Researcher: How can a small helical binder cover the nonpolar side chains of a protein surface while accommodating the charged groups among them? That is the problem at this site on a DUF3303 domain-containing protein from Acidimicrobiales.

The target sequence is: MRRPSHAKTGGFIMIVCTTWKARPLSPEQTNRMMEVWAKTEAREAEDPSSERLCWYIAADGGSGITISRFDGSDAAVAAGLEISLALSEFIELESKIVLDMDAAMPAITAAIGYL

The starting minibinder, 69 residues long, is: GRLEEILEEALEVAARLFPEDSEEFAEIARKLFEPRLKSPGNSEKRLREDIGFFFWMYARYLRSAREER

Folding the sequences together gives this model.
Amino acid sequence: MRRPSHAKTGGFIMIVCTTWKARPLSPEQTNRMMEVWAKTEAREAEDPSSERLCWYIAADGGSGITISRFDGSDAAVAAGLEISLALSEFIELESKIVLDMDAAMPAITAAIGYL
Amino acid sequence: GRLEEILEEALEVAARLFPEDSEEFAEIARKLFEPRLKSPGNSEKRLREDIGFFFWMYARYLRSAREER
């Protein structure tokens, strides 16, 4: 039985893969990171349009990967930037918008046809 | 409820892992997590992940503080 295709009646569903890596920090900086992180977490908990899908910590204990789903609005993108800027003093962050392969195939097919 | 129990268990773990620092750990953890225990966006999974990350940050804080002495 085929799974029915996902029907979209509104905004775009956006999946973001973020790699994070702790910077070397003094005890004072680490304490400030904990305070800032608490505020970013409170902000994310208030956002019903976001969902953390997975959180992995690297085996070396200094970095990790978080994958989250957002509604893809300008507001969601701006909120992501706000949080990234707030944490950037403490954590190296690199975020990429990703697609599952089914969602990517039309663009891949079109790209093959460029000549 | 269940989320409060999860936080309470974490504080008991911290008391065993960081006996000399457990009061500080608990003070910070309550400030971070108690306001969010009743948030409609919170869940057991999310809370356990957040507590795990807080443990990781606090351990790094302690190591850094001891190296400065």

Modeller: Every structure and binding effect discussed here is inferred by computation, not observed. Each step is compared with the template, meaning the best design so far. The starting design has no reliably predicted position on the target.

Researcher: What does E49D/S64N do in the binder's third helix?

Modeller: Computed binding goes down. One substitution shortens an acidic side chain and the other enlarges a polar one, but neither design docks with enough certainty for contacts to explain the drop.

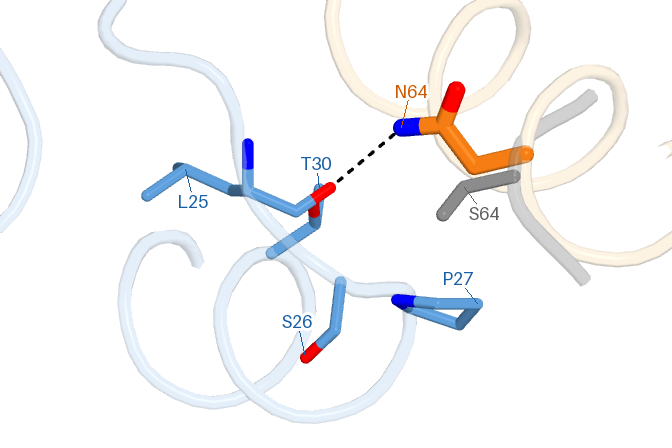
S64N near target L25, S26, P27 and T30, with the old side chain gray, the new one orange and target residues blue. These views use one predicted model apiece and draw its polar contacts as dashes; the discussion ignores those that don't recur across predictions.

Researcher: And E49H/F53Y, in the same helix?

Modeller: That pair is inferior by the score. It removes a negative charge and adds a hydroxyl to an aromatic ring. With the placement still uncertain, I cannot blame either one.

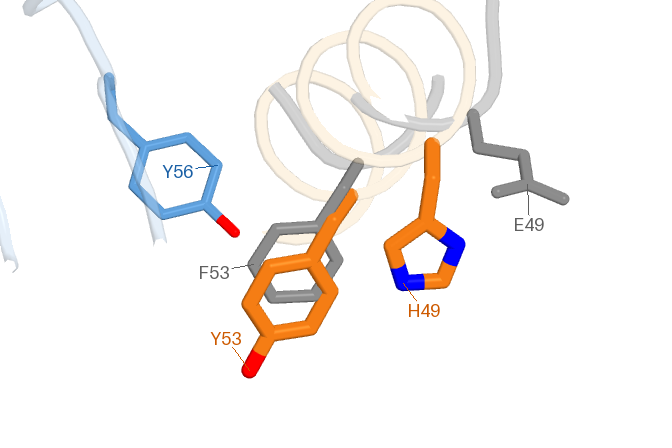
F53Y and E49H with target Y56, the old binder overlaid on the new pose.

Researcher: What about P40K, in the loop before that helix?

Modeller: Predicted affinity is about the same. Lysine frees the backbone from proline's ring and adds a positive charge, yet no dependable binding mode emerges. The template stays.

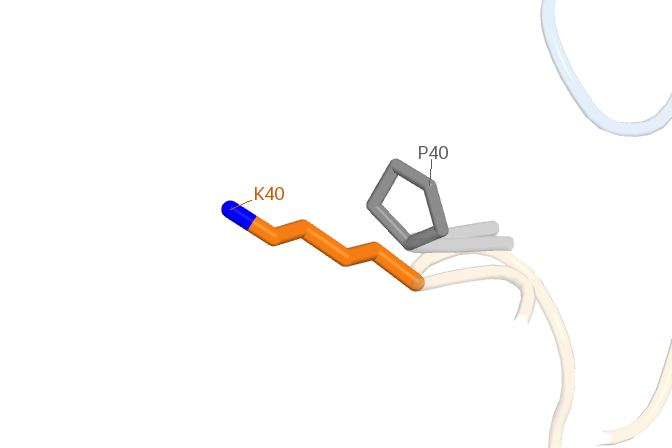
P40K, with no target residue near enough to draw.

Researcher: How does R46Q/F53V fare in the third helix?

Modeller: Predicted affinity falls. The binder gives up a positive charge and trades a broad ring for a small branched group. Either could matter, and there are no trustworthy contacts to decide between them.

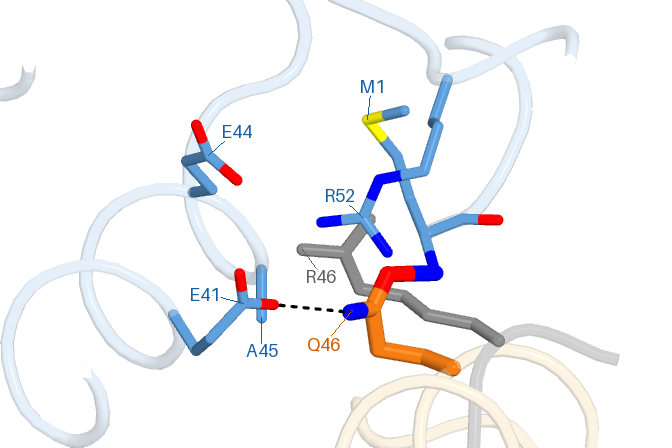
R46Q with target E41, E44, A45 and R52.

Researcher: And R46Y/F53M at those same positions?

Modeller: By the score, it is inferior too. Tyrosine also removes the charge, while methionine is nonpolar but lacks a flat face. How the binder sits remains unresolved.

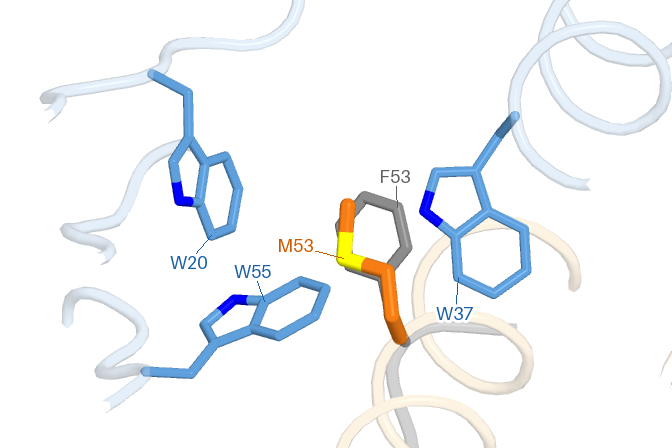
F53M beside target W20, W37 and W55.

Researcher: What happens with L32M/F53I, spanning the second and third helices?

Modeller: Computed binding drops, again without a credible complex. Every pair replacing binder F53 has lost ground, which suggests its phenyl ring is useful, although each includes another substitution.

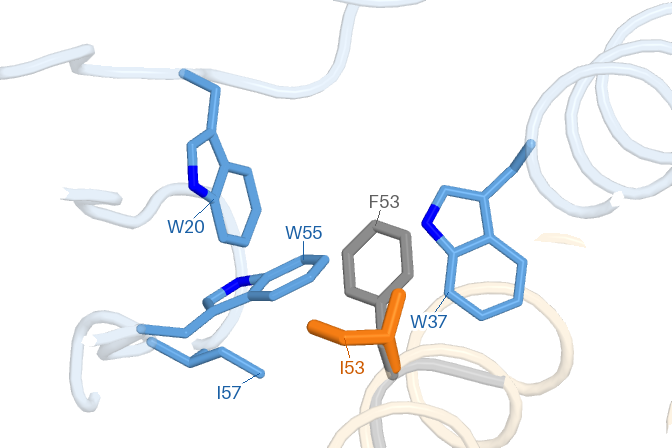
F53I among target W20, W37, W55 and I57.

Researcher: Suppose the pair is L32M/S64V.

Modeller: Computed binding is essentially unchanged, and the docking stays ambiguous. Methionine seems tolerable at binder position 32, pointing toward F53I as the previous liability, unless valine is compensating here.

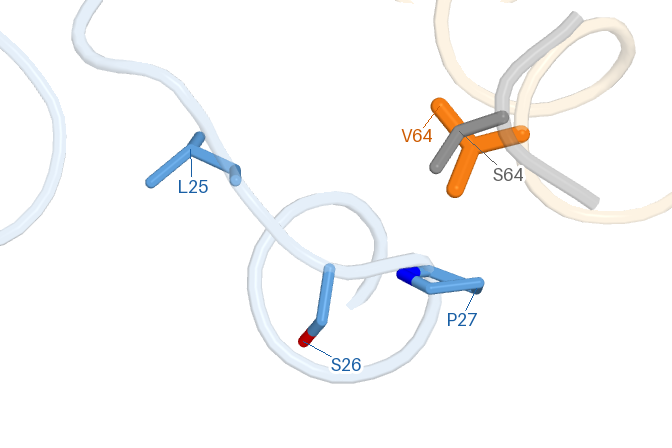
S64V near target L25, S26 and P27.

Researcher: What of R36A/F54I, also in the second and third helices?

Modeller: The score does not separate it from the starting design, which remains the template. A charge and an aromatic ring go at no evident net cost, with no settled interface to show why.

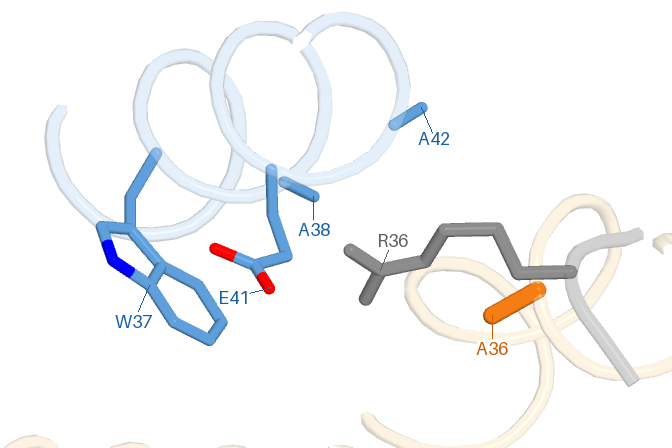
R36A with target W37, A38, E41 and A42.

Researcher: What does G41R/S64A do, in the loop and third helix?

Modeller: Predicted affinity rises, and this becomes the template. The binder now has a well-defined placement. Its R41 hydrogen-bonds to the backbone of target A45 and D47, while its A64 rests against target P27. Arginine offers reach and hydrogen-bond donors, and alanine suits proline's nonpolar ring while favoring a helix. Either or both could account for the gain.

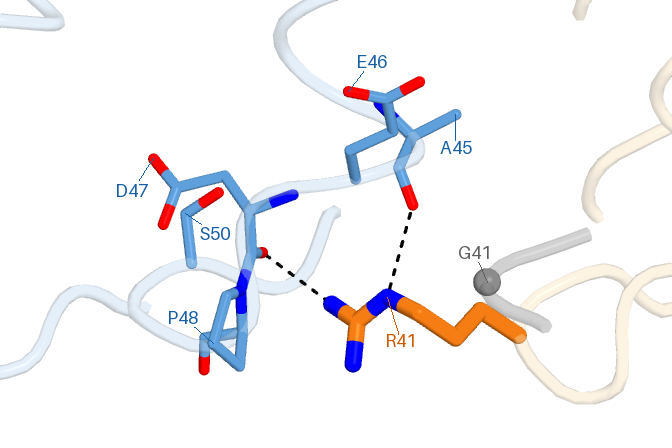
G41R beside target A45, E46, D47 and P48.

Researcher: And R36I alone, in the second helix?

Modeller: It is superior by the score and carries forward. Arginine only grazes target A42 and A45, whereas isoleucine lies against target W37 and E41. A compact hydrophobic group probably fits this helix face better. Binder L32 also gains contact with target M34 and E35, and binder P35 with target A42, although binder Y58 leaves target M34.

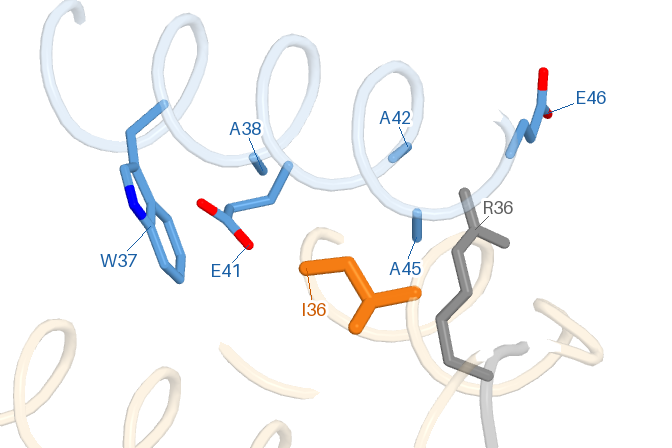
R36I with target W37, A38, E41, A42 and A45.

Researcher: How does the loop respond to S39A/P40K?

Modeller: Computed binding goes up, so both join the template. Binder S39 touches target A45 and hydrogen-bonds to its backbone; alanine gives up that bond but contacts both A45 and E46. Binder K40 just brushes those two, where proline makes no lasting contact. Binder R41 now bonds to target A45 backbone to backbone, replacing its earlier bond there, and binder I36 adds target A38. The loop may be settling into a better fit, though the credit cannot be divided.

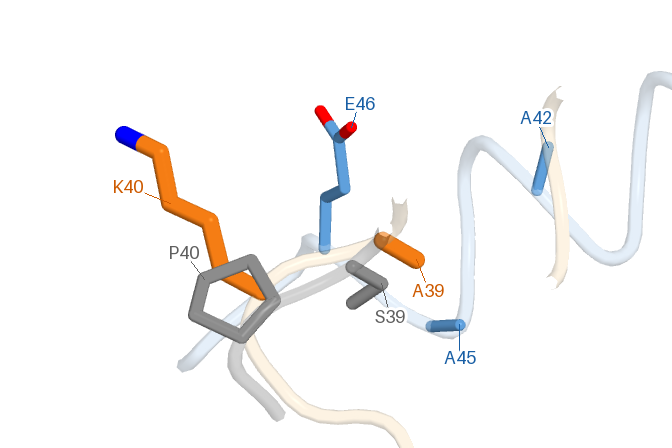
S39A and P40K near target A42, A45 and E46.

Researcher: What comes of E49W/M57V in the third helix?

Modeller: Predicted affinity falls sharply. Binder E49 forms a salt bridge with target R52 and touches W55. Tryptophan spreads across target R52 through W55 but cannot pair charges. Binder M57 reaches target M33, M34 and W37, while the shorter valine misses W37. Binder R46 also loses its hold on target R52, and binder Y61 on target M34. Broader coverage apparently cannot repay these losses.

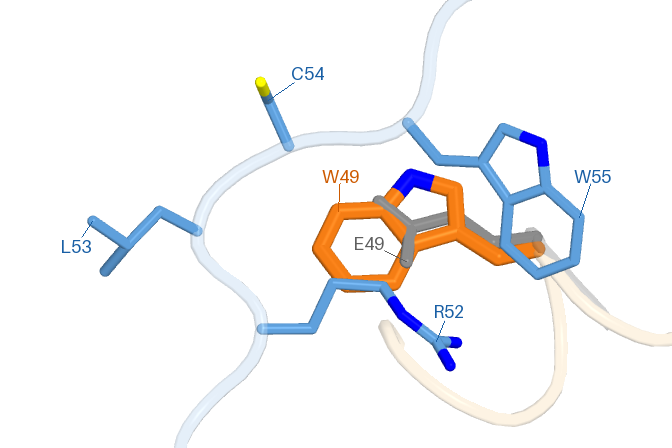
E49W alongside target R52, L53, C54 and W55.

Researcher: And L32D/Y61E, across the second and third helices?

Modeller: It is far inferior by the score. Binder L32 covers target M34, E35 and A38; aspartate keeps only A38. Binder Y61 covers target P27, T30, N31 and M34; glutamate retains P27 and T30 and hydrogen-bonds to N31, but loses M34. Binder F33 parts from target W37, and binder A64 and A65 from target P27. Charged groups are costly to strip of water, so they probably suit this packing surface poorly.

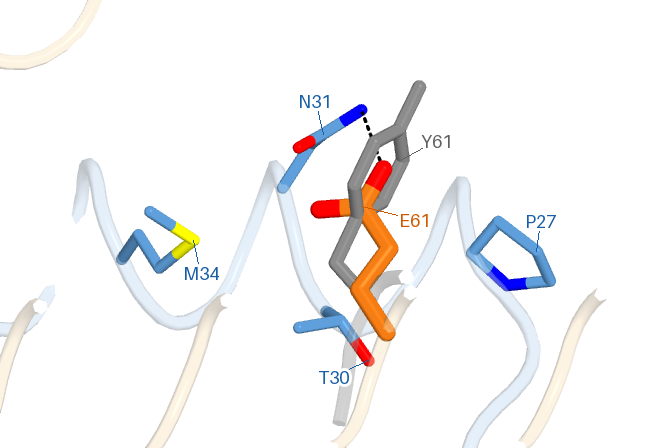
Y61E with target P27, T30, N31 and M34.

Researcher: What about I36L/R41A, in the second helix and loop?

Modeller: Computed binding goes down a long way. Leucine keeps isoleucine's contacts with target E41 and A42 but loses W37 and A38, so branching may matter as well as hydrophobicity. Alanine preserves the backbone bond to target A45 but lacks arginine's packing against E46 and P48. Both losses may contribute.

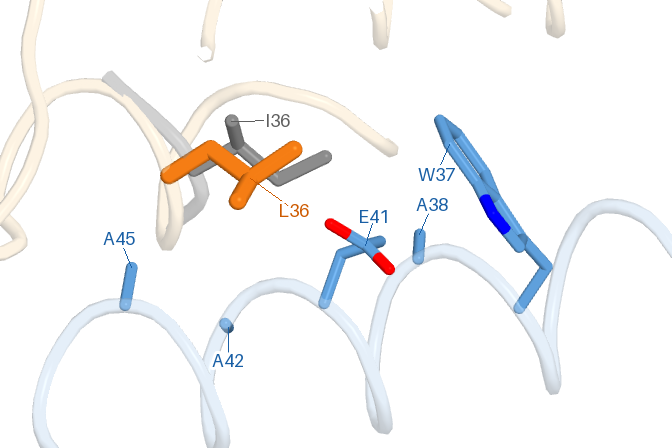
I36L beside target W37, A38, E41 and A42.

Researcher: How does R41G/M57L compare, in the loop and third helix?

Modeller: Predicted affinity falls. Glycine likewise keeps only the backbone bond to target A45. Leucine, like valine, holds target M33 and M34 without reaching W37, suggesting that methionine's length is useful. Binder F53 gains target M33 and binder W56 packs against target G61, but binder R60 loses target A22.

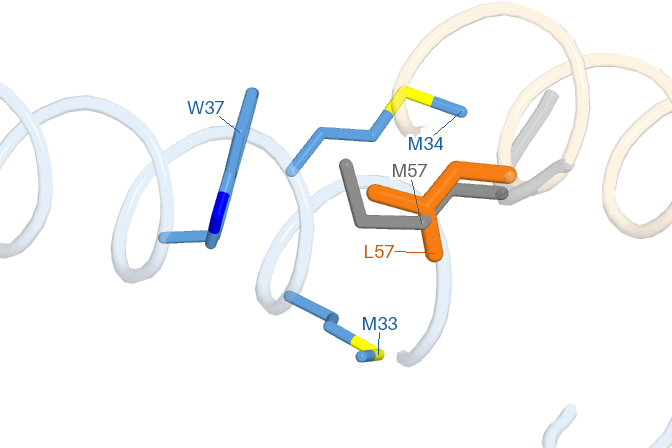
M57L among target M33, M34 and W37.

Researcher: And P35A/R41N, in the second helix and loop?

Modeller: By the score, that is much inferior. Binder P35 sits against target A42, while alanine only skims A38 and E41. Asparagine bonds to the backbone of target S50, in place of arginine's interactions with A45, E46 and P48. Binder L32 loses target M34 and E35, and binder F33 loses target W37, so the second helix may have shifted.

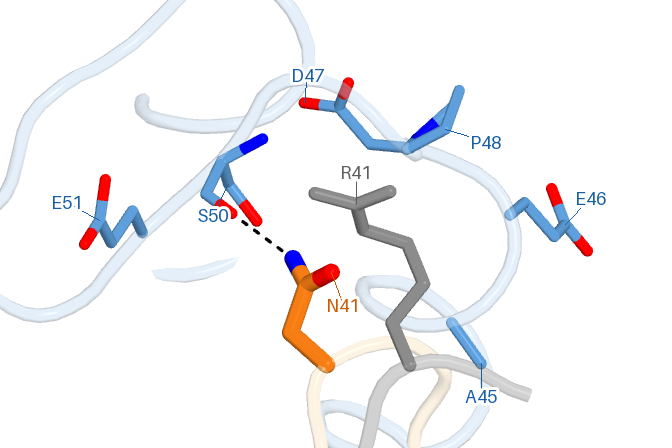
R41N with target A45, E46, P48 and S50.

Researcher: What does F33M/W56N do, in the second and third helices?

Modeller: Computed binding drops steeply. Binder F33 touches target W37, but methionine finds no stable partner. Binder W56 lies against target W20, A22, I57 and G62 and hydrogen-bonds to the G61 backbone. Asparagine keeps that bond, yet packs only against I57 and G61. Binder P35, I36 and R60 lose contacts too. The rings seem to supply surface that a preserved hydrogen bond cannot replace.

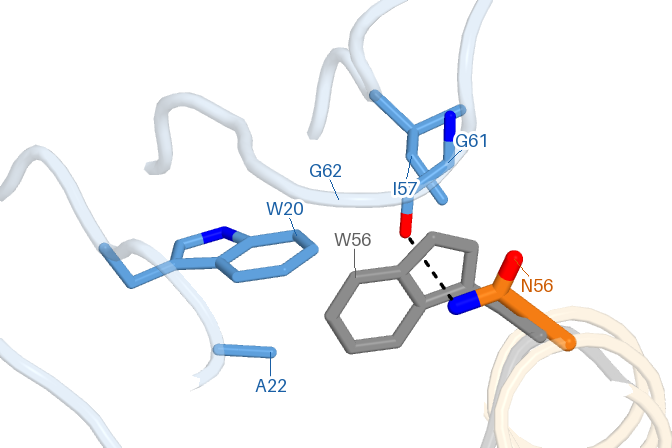
W56N among target W20, A22, I57, G61 and G62.

Researcher: The template is still the one from S39A/P40K, then. What does K31R/D50S do to its second and third helices?

Modeller: Predicted affinity rises, and both are kept. Binder K31 hardly meets target E35, whereas arginine forms a salt bridge with it. Binder D50 pairs with target R52 but sits close to the similarly charged E41. Serine gives up that salt bridge, keeps the packing against target W37 and E41, and hydrogen-bonds to E41. Relieved repulsion and the new ion pair are both plausible causes.

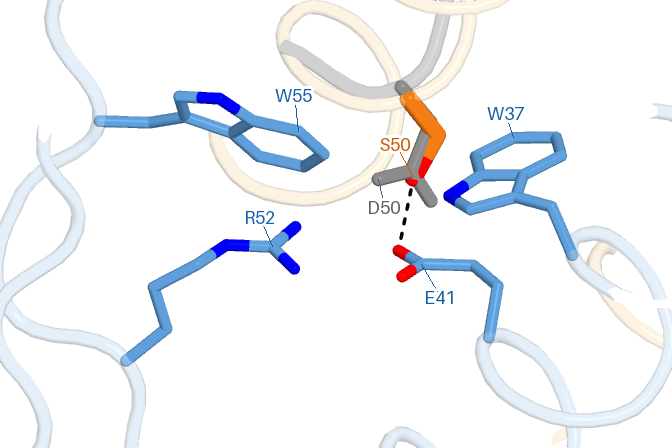
D50S with target W37, E41, R52 and W55.

Researcher: And Y58F, in the third helix?

Modeller: Computed binding holds roughly level, so the template keeps tyrosine. Binder Y58 is back against target M34 in this template, and phenylalanine makes only glancing contact. Binder K45 also loses its bond to the target L53 backbone. Neither those losses nor the missing hydroxyl appears to cost much.

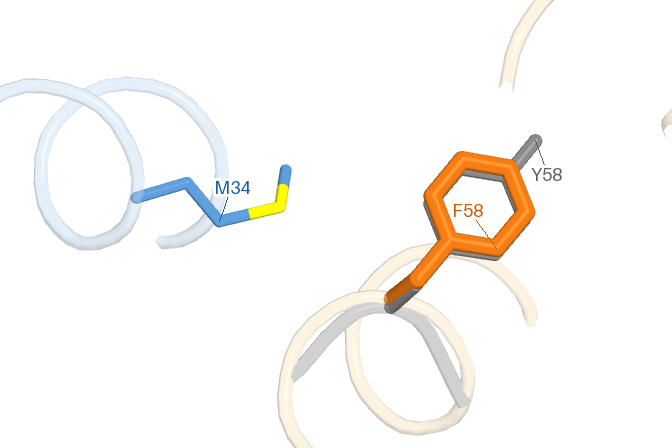
Y58F beside target M34.

Researcher: Which design is best overall?

Modeller: The one carrying K31R/R36I/S39A/P40K/G41R/D50S/S64A. It is far superior to the start by the score, and its interface is confidently predicted.

Its sequence is: GRLEEILEEALEVAARLFPEDSEEFAEIARRLFEPILKAKRNSEKRLRESIGFFFWMYARYLRAAREER

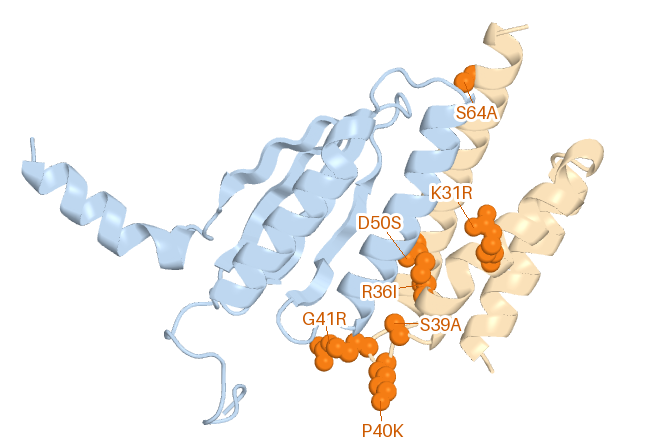
The whole final complex, with the target pale blue, the binder pale orange and side chains that differ from the start as orange spheres.

Researcher: What does this target want from a binder?

Modeller: The predictions favor a closely fitted nonpolar center. Binder F33, I36, F53, F54 and M57 gather around target W37, binder W56 covers target W20 and I57, and binder L32 meets target M34. That suggests aromatic rings at binder positions 33, 53 and 56, isoleucine at 36 and a long, flexible methionine at 57. Near target P27, the favored design uses tyrosine at binder position 61 and a small alanine at 64.

Around that center, they favor complementary polar groups: binder R31 for target E35, binder R46 for target E41 and E44, binder E49 for target R52, and neutral binder S50 beside target E41. In the binder's loop, small A39 and long R41 fit along target A45 to P48.

They disfavor acids at binder positions 32 and 61, shrinking the rings at 33, 53 and 56, shortening 41 or 57, and trading the charge at 49 for bulk. Most of these preferences come from paired substitutions and remain tentative individually; isoleucine over arginine at binder position 36 is the only predicted gain isolated on its own.